The starting design is a 79-residue minibinder that lays two helices against its target, a polyketide cyclase/dehydrase from Rhynchospora. Nothing here is measured in a laboratory: structures and binding outcomes alike are computed predictions.

Target sequence: MEQPQMERMEGKVTATVHLATADQAWILLSNFCDFHSWHPGVKICRKESGTLGVPGCIRYCQGPDKEDGIPADWANEELLSFDPTGHAFSYKMMENNMGFGQFTAKFRVVDSKKEGLNEGKGCELEWSFEGEPIKGTTKEALIARLQAGLTGMAKRVDEVFSQVPKAA

Starting design: DDEIEELEEQIQFIQRQMEYLQEIIKALQKILKDNPGSGGDSPATRILRKLIDRVMDEYKELSREEEELREKLAKAREQ

The two are predicted to dock like this:
Amino acid sequence: MEQPQMERMEGKVTATVHLATADQAWILLSNFCDFHSWHPGVKICRKESGTLGVPGCIRYCQGPDKEDGIPADWANEELLSFDPTGHAFSYKMMENNMGFGQFTAKFRVVDSKKEGLNEGKGCELEWSFEGEPIKGTTKEALIARLQAGLTGMAKRVDEVFSQVPKAA
Amino acid sequence: DDEIEELEEQIQFIQRQMEYLQEIIKALQKILKDNPGSGGDSPATRILRKLIDRVMDEYKELSREEEELREKLAKAREQ
């Protein structure tokens, strides 16, 4: 059977965390099965199988409720690599109702070389992907969705640290 | 001999994961302690407490798995 010439999608989005170090942001964001605490588009996340932080771990993710009779977005995702020293992990899409076929993604927390408002704090969140075209969406729509989610995550991290009074 | 070696490797792997989770718990507890609402009921402290609880539950699961593997190892060494 001849494989069609498939167009591949790839992209990367970034978001700035202003009030946390890369280590702090990694500590908050690296629990593969606690994604719903940080991503505004994820209502439910739980471990379906495997061991937290070990390649092969599968998480179930579900988005917000929709109108009656329309199922919420959901996906199973498998951890492919986990590098706590490098503040990075990668995963692939498994079963889902969002039209994803072959799709892999990588999340990183990158040290900021430029100081933010708080000296010695700040980092960048990176979310990159590669895969087949997705049924029912464009590459641009996917990038916008990923950017909105990542920006929400960065904001949530900053909210954790914005309640700490600064020393005079 | 192969079985013993495999069990020993599995136990070592679990111990390294447990050590990692312990460091994560300590780091999360420090973030929670430094939060101005520590001991209070803010969205940030609720997220941190739930995250700590989930990591602690994972740690406990690994501890039970280690115990089971050590029992298997003891039995394999008797043969």

On binder helix 1, Phe13 and Gln17 rest on target Val54, Tyr20 on target Phe82 and Pro84, and Ala27 and Leu28 on target Ile27. Helix 2 supplies salt bridges, from Arg54 to target Asp34 and from Glu58 and Glu61 to target Lys47. Each round alters the working design, the best so far. Residues belong to the binder unless marked as the target's.

Q: Predict the consequence of Tyr20His, Ile24Val and Pro36Tyr, all in helix 1, for target engagement.

A: Much weaker engagement is predicted. Tyr36 hydrogen-bonds to the backbone of target Glu159 and Val160, but His20 only grazes target Phe82 and loses target Pro84. Val24, like the isoleucine before it, makes only faint contact. The starting design stays.

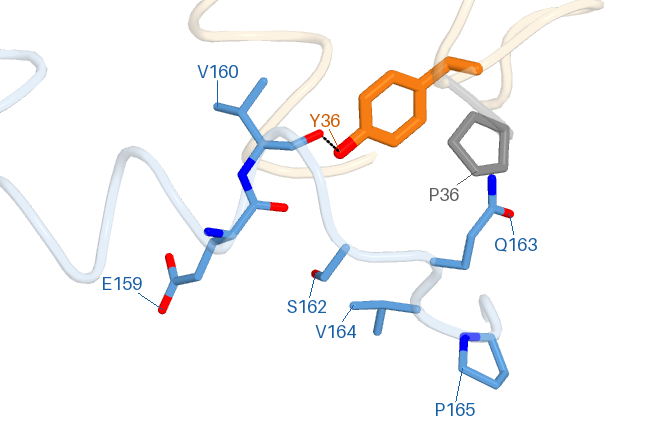
Pro36Tyr near target Val160, Gln163 and Val164, with the old side chain gray, the new one orange and target residues blue. Throughout, dashed lines are the polar contacts of just the one model drawn; the discussion ignores those that don't recur across predictions.

Q: Is the variant with Ile24Val, Pro36Tyr and Val55Arg worse at binding than the working design?

A: No, it is predicted to be better, and all three substitutions are carried forward. In helix 2, Val55 hardly reached target Asn31; the long, positive Arg55 lies against it and forms a salt bridge with target Asp34. Tyr36 keeps proline's contacts with target Gln163 and Val164, adding target Pro165 and a hydrogen bond to the target Val160 backbone. Val24 settles against target Ile27. Any of these could contribute.

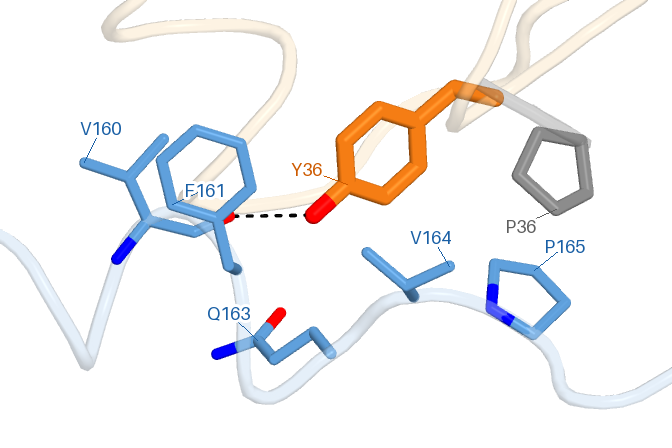
Pro36Tyr in overlaid poses, beside target Val160, Gln163, Val164 and Pro165.

Q: How should a variant with Tyr20His, Leu21Lys and Gly39Asn rank against the working design in binding?

A: Far below it, by prediction, with no reliable placement on the target. Tyr20 was hydrogen-bonding to target Trp26 and Ser30, whereas neighboring Leu21 and the loop residue Gly39 had no stable target contact. The responsible substitution cannot be identified.

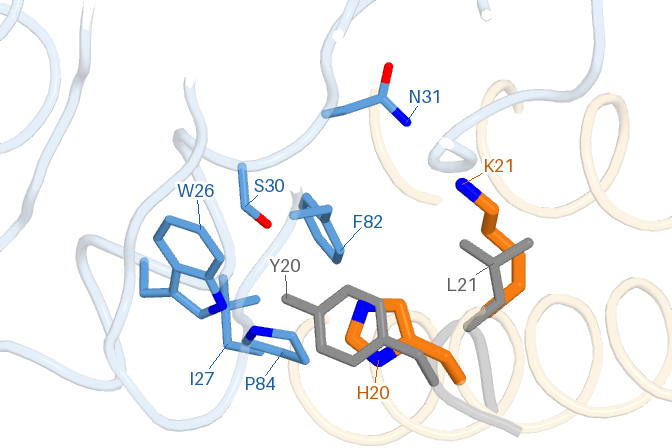
Tyr20His and Leu21Lys near target Trp26, Ser30, Asn31 and Phe82.

Q: What do Tyr20His and Glu23Ile do to target engagement?

A: They are predicted to weaken it. His20 still bonds to target Ser30 and sits against target Phe82 and Pro84, although its hydrogen bond to target Trp26 gives way to packing. Ile23 brushes target Ile27, where glutamate had no steady partner. These modest changes do not clearly explain the decline.

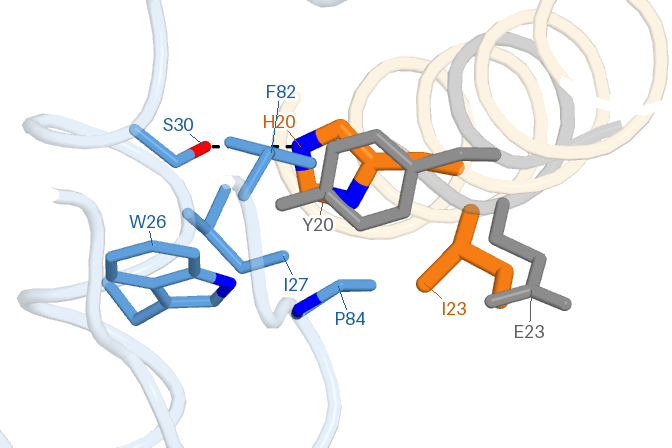
Tyr20His and Glu23Ile near target Trp26, Ile27, Ser30 and Phe82.

Q: Does pairing Tyr20His with Leu21Lys make binding worse?

A: Yes, far worse in the model. His20 only skims target Trp26 and Ser30, without tyrosine's hydrogen bonds or packing, and Lys21 brushes target Asn31 and Leu52. Histidine fitted more closely alongside Ile23, so the neighboring lysine may be unsettling it.

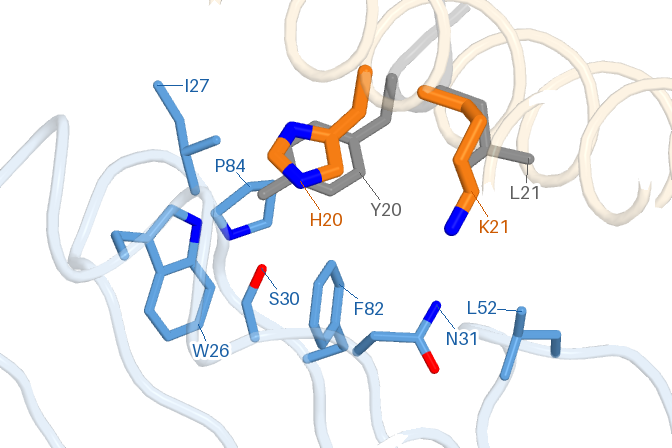
Tyr20His and Leu21Lys beside target Trp26, Ser30, Asn31 and Leu52.

Q: Where should the variant with Gln17Ala, Arg55Gln and Glu67Ala rank?

A: Below the working design in predicted binding, and the pose shifts. Neutral Gln55 hydrogen-bonds to target Asn31 but cannot replace the salt bridge to target Asp34. Short Ala17 gives up target Gly53 and Phe82. Either loss could matter; position 67, in helix 2, has no steady contact before or after.

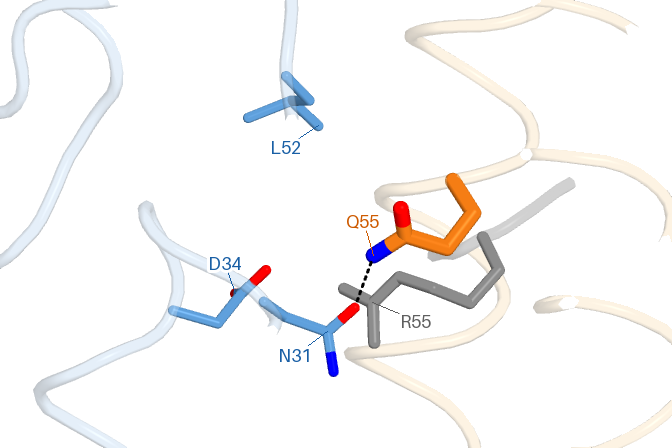
Arg55Gln beside target Asn31, Asp34 and Leu52.

Q: Predict the effect of Tyr20Ile, Ile31Ser and Arg55Tyr on engagement.

A: Engagement is expected to be much weaker, and no dependable pose emerges. Isoleucine lacks Tyr20's ring and hydroxyl, serine removes the bulk that Ile31 set against target Gln24 and Phe161, and tyrosine lacks Arg55's charge. The damage may be shared.

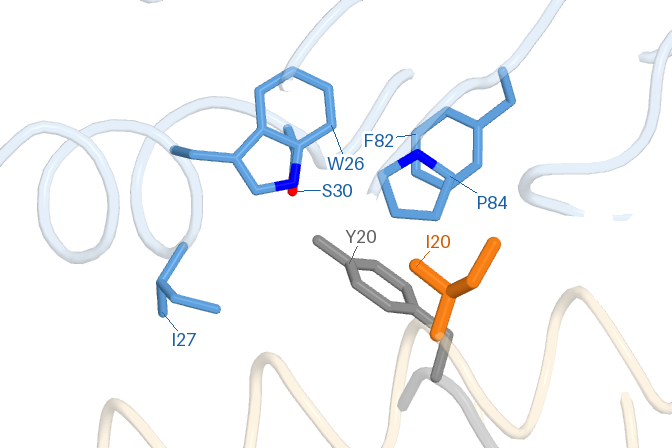
Tyr20Ile, superimposed on the earlier pose, near target Trp26, Ser30, Phe82 and Pro84.

Q: Is binding worse with Ala27Arg, Arg54His and Glu61Gln?

A: Yes, it is computed to be far worse. His54, shorter and mostly uncharged, loses arginine's salt bridge to target Asp34 and hydrogen bond to target Ser37. Gln61 loses the salt bridge to target Lys47, while Arg27 rests on target Ile27 as alanine did. The lost charge pairing is a plausible cause.

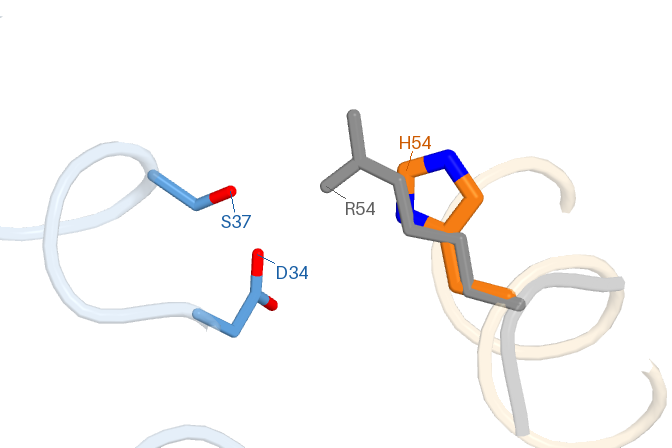
Arg54His beside target Asp34 and Ser37.

Q: How should Pro43Lys with Glu58Ile, both in helix 2, be ranked?

A: Far below the working design in predicted binding, with the pose left uncertain. Pro43 lay against target Gln163, and Glu58 touched target Leu52 while hydrogen-bonding to target Asn31. Isoleucine's side chain cannot make that bond, though the lysine may also contribute.

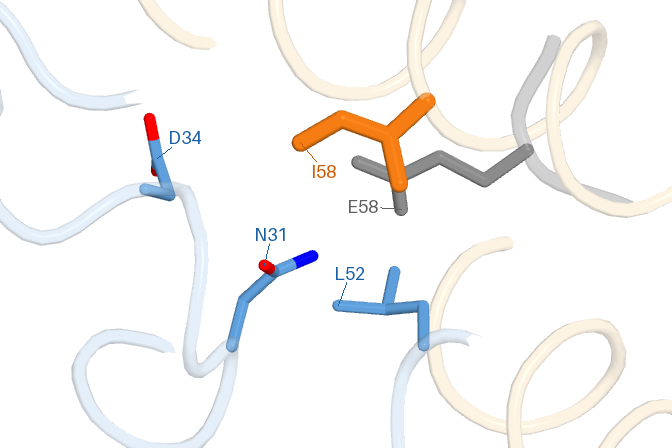
Glu58Ile near target Asn31, Asp34 and Leu52.

Q: What follows for engagement from Asp1Asn and Leu21Lys?

A: Weaker engagement, the model suggests. Position 1 has no steady target contact either way. Lys21 grazes target Asn31, while Tyr20 loses its bond to target Ser30 and Ile14 leaves target Thr51. Every Lys21 variant has fared worse, so leucine may support the interface indirectly.

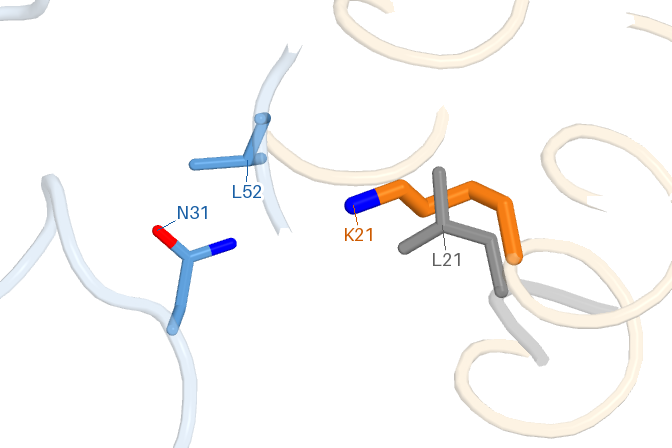
Leu21Lys near target Asn31 and Leu52.

Q: Is the variant with Val24Trp, Ala27Val and Tyr36Leu a worse binder?

A: Yes, a far worse one by prediction, and it finds no convincing pose. Positions 24 and 27 both faced target Ile27, so enlarging them together may crowd it. Leu36 also removes the aromatic ring that lay along target Gln163, Val164 and Pro165.

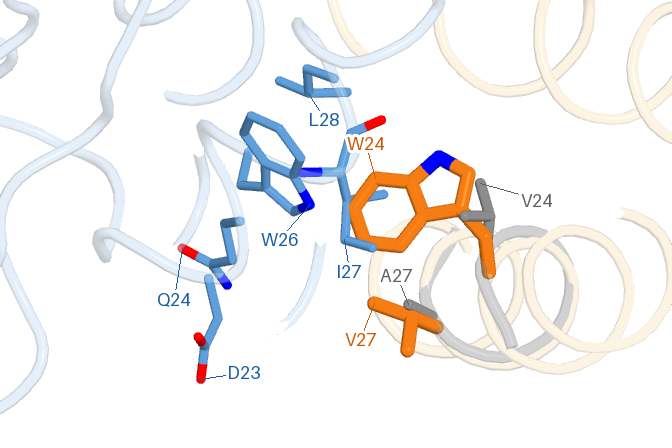
Val24Trp and Ala27Val, superimposed on the earlier pose, near target Gln24, Ile27 and Leu28.

Q: Where does the combination of Gln17Ala, Tyr20Phe and Leu28Lys rank?

A: Far below the working design in modelled binding, in a different pose. Phe20, lacking the hydroxyl, moves from the pocket at target Trp26 and Phe82 to target Gln24, Ile27, Leu28 and Phe161. Lys28 leaves target Ile27 for the backbone of target Val160 and Ser162, and Ala17 only skims target Ile27. The new contacts apparently fail to replace the old.

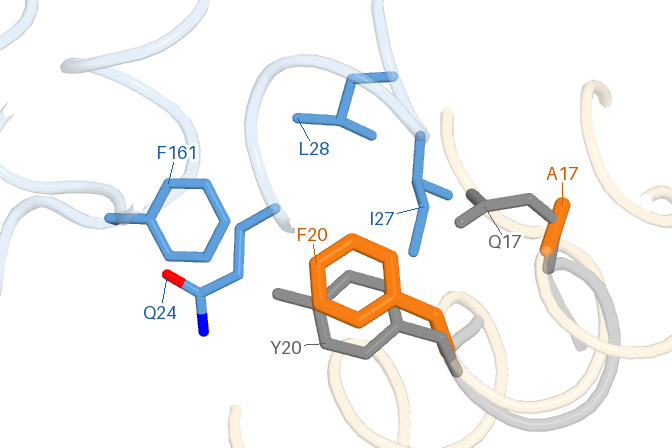
Tyr20Phe and Gln17Ala in overlaid poses, near target Gln24, Ile27, Leu28 and Phe161.

Q: Predict how Leu28Glu, Pro43Lys and Leu48Phe affect engagement.

A: Much weaker engagement is expected, with no trustworthy pose. Glu28 puts charge where leucine met hydrophobic target Ile27, and Phe48 adds bulk where helix 2 met target Val160. Lys43 again replaces the proline beside target Gln163. All three are suspects.

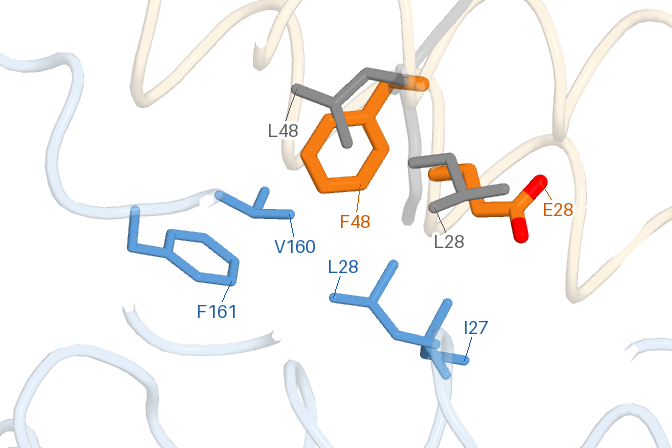
Leu48Phe and Leu28Glu near target Ile27, Leu28, Val160 and Phe161.

Q: Do Phe13Tyr, Asn35Leu and Ala44Met make binding worse?

A: Yes, the prediction is worse, although each new residue reaches further. Tyr13 adds target Pro55, Leu35 adds target Gln163, and Met44 adds target Glu159 and Gln163. Meanwhile Tyr36 loses its bond to the target Val160 backbone and Leu48 leaves that valine, perhaps displaced by the added bulk.

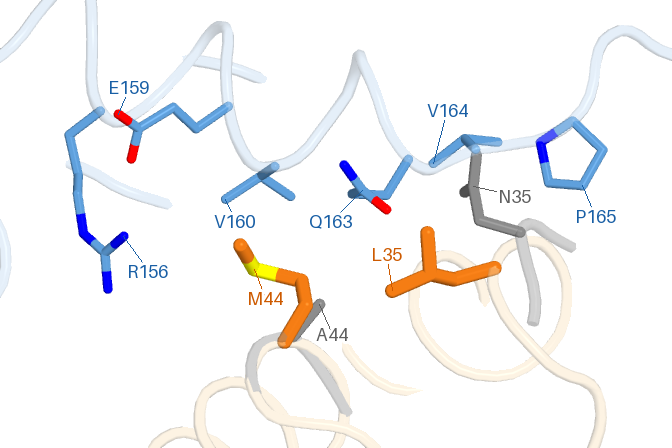
Asn35Leu and Ala44Met in overlaid poses, near target Glu159, Val160, Gln163 and Val164.

Q: How should the variant with Tyr20His and Ala27Gly be ranked?

A: Above the working design in predicted binding, so both substitutions are carried forward. His20 keeps the hydrogen bond to target Ser30 and nestles against target Trp26, Phe82 and Pro84. Gly27 only grazes target Ile27. Phe13 gains target Pro55, Gln17 gains target Leu52 and Glu65 gains target Thr51, while Glu61 loses its salt bridge. Histidine made the same contacts in the poorer Ile23 variant, so they cannot alone explain the gain. Removing alanine's methyl may let the helix settle more favorably.

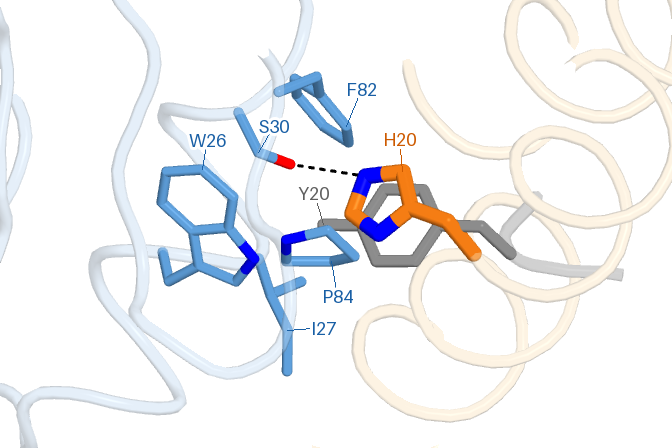
Tyr20His among target Trp26, Ser30, Phe82 and Pro84.

Q: What do His20Leu and Tyr36Val mean for engagement?

A: It is predicted to be much weaker. Leu20 retains only target Pro84, losing the other packing and the bond to target Ser30. Val36 has no stable contact where tyrosine spanned target Val160 and Gln163 to Pro165. Both sites seem to suit a ring, though their effects are not separated.

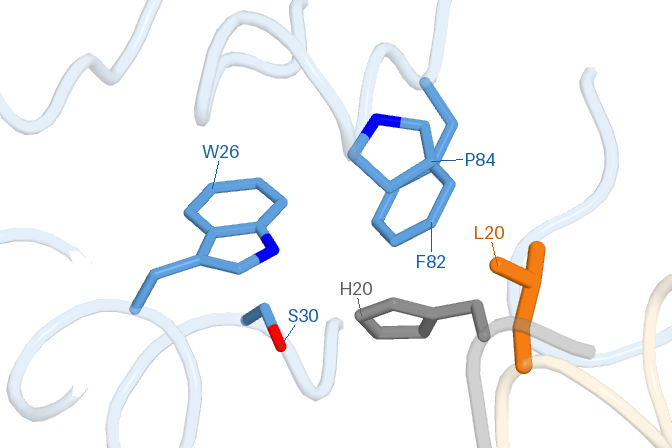
His20Leu near target Trp26, Ser30, Phe82 and Pro84.

Q: Is the variant with Phe13Tyr and Glu58Gln worse at binding?

A: No, the two are comparable in the model, and the working design stays. Tyr13 covers target Val54 and Pro55 as phenylalanine did. Gln58 preserves the bond to target Asn31 and the contact with target Leu52, suggesting that this position needs hydrogen bonding more than charge.

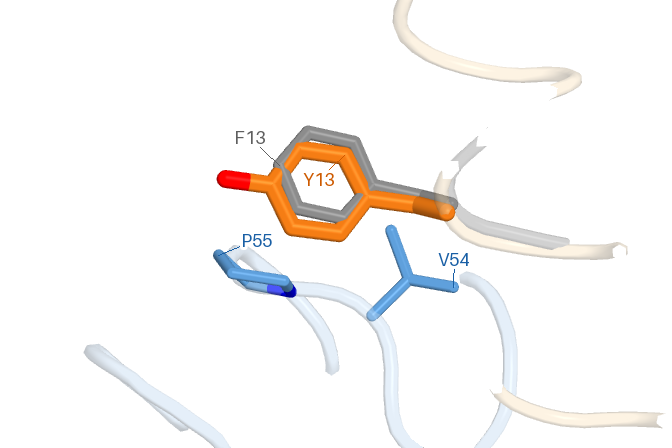
Phe13Tyr beside target Val54 and Pro55.

The best design overall carries Tyr20His, Ile24Val, Ala27Gly, Pro36Tyr and Val55Arg. It is predicted to bind far better than the start, with a confidently modelled interface.

Final design: DDEIEELEEQIQFIQRQMEHLQEVIKGLQKILKDNYGSGGDSPATRILRKLIDRRMDEYKELSREEEELREKLAKAREQ

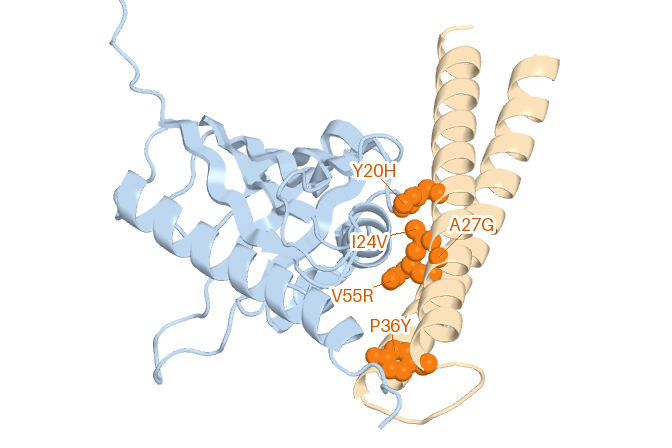
The whole final complex, with the target pale blue, the binder pale orange and side chains that differ from the start as orange spheres.

For this target, the predictions favor a polar ring at binder position 20, bonding to target Ser30 among target Trp26, Phe82 and Pro84; histidine comes out ahead only alongside Gly27. They favor tyrosine at 36 along the target's Val160 to Pro165 stretch, phenylalanine or tyrosine at 13 over target Val54 and Pro55, and small residues at 24 and 27. Hydrophobic Leu28, Ile31 and Leu48 meet target Ile27, Phe161 and Val160 respectively. On helix 2, they favor arginines at 54 and 55 facing target Asp34, and glutamate or glutamine at 58 for target Asn31.

Because substitutions came in groups, the cautions are inferences. The predictions argue against charge at 21 or 28, lysine at 43, aliphatic replacements at 20 or 36, and extra bulk around target Ile27 or Val160.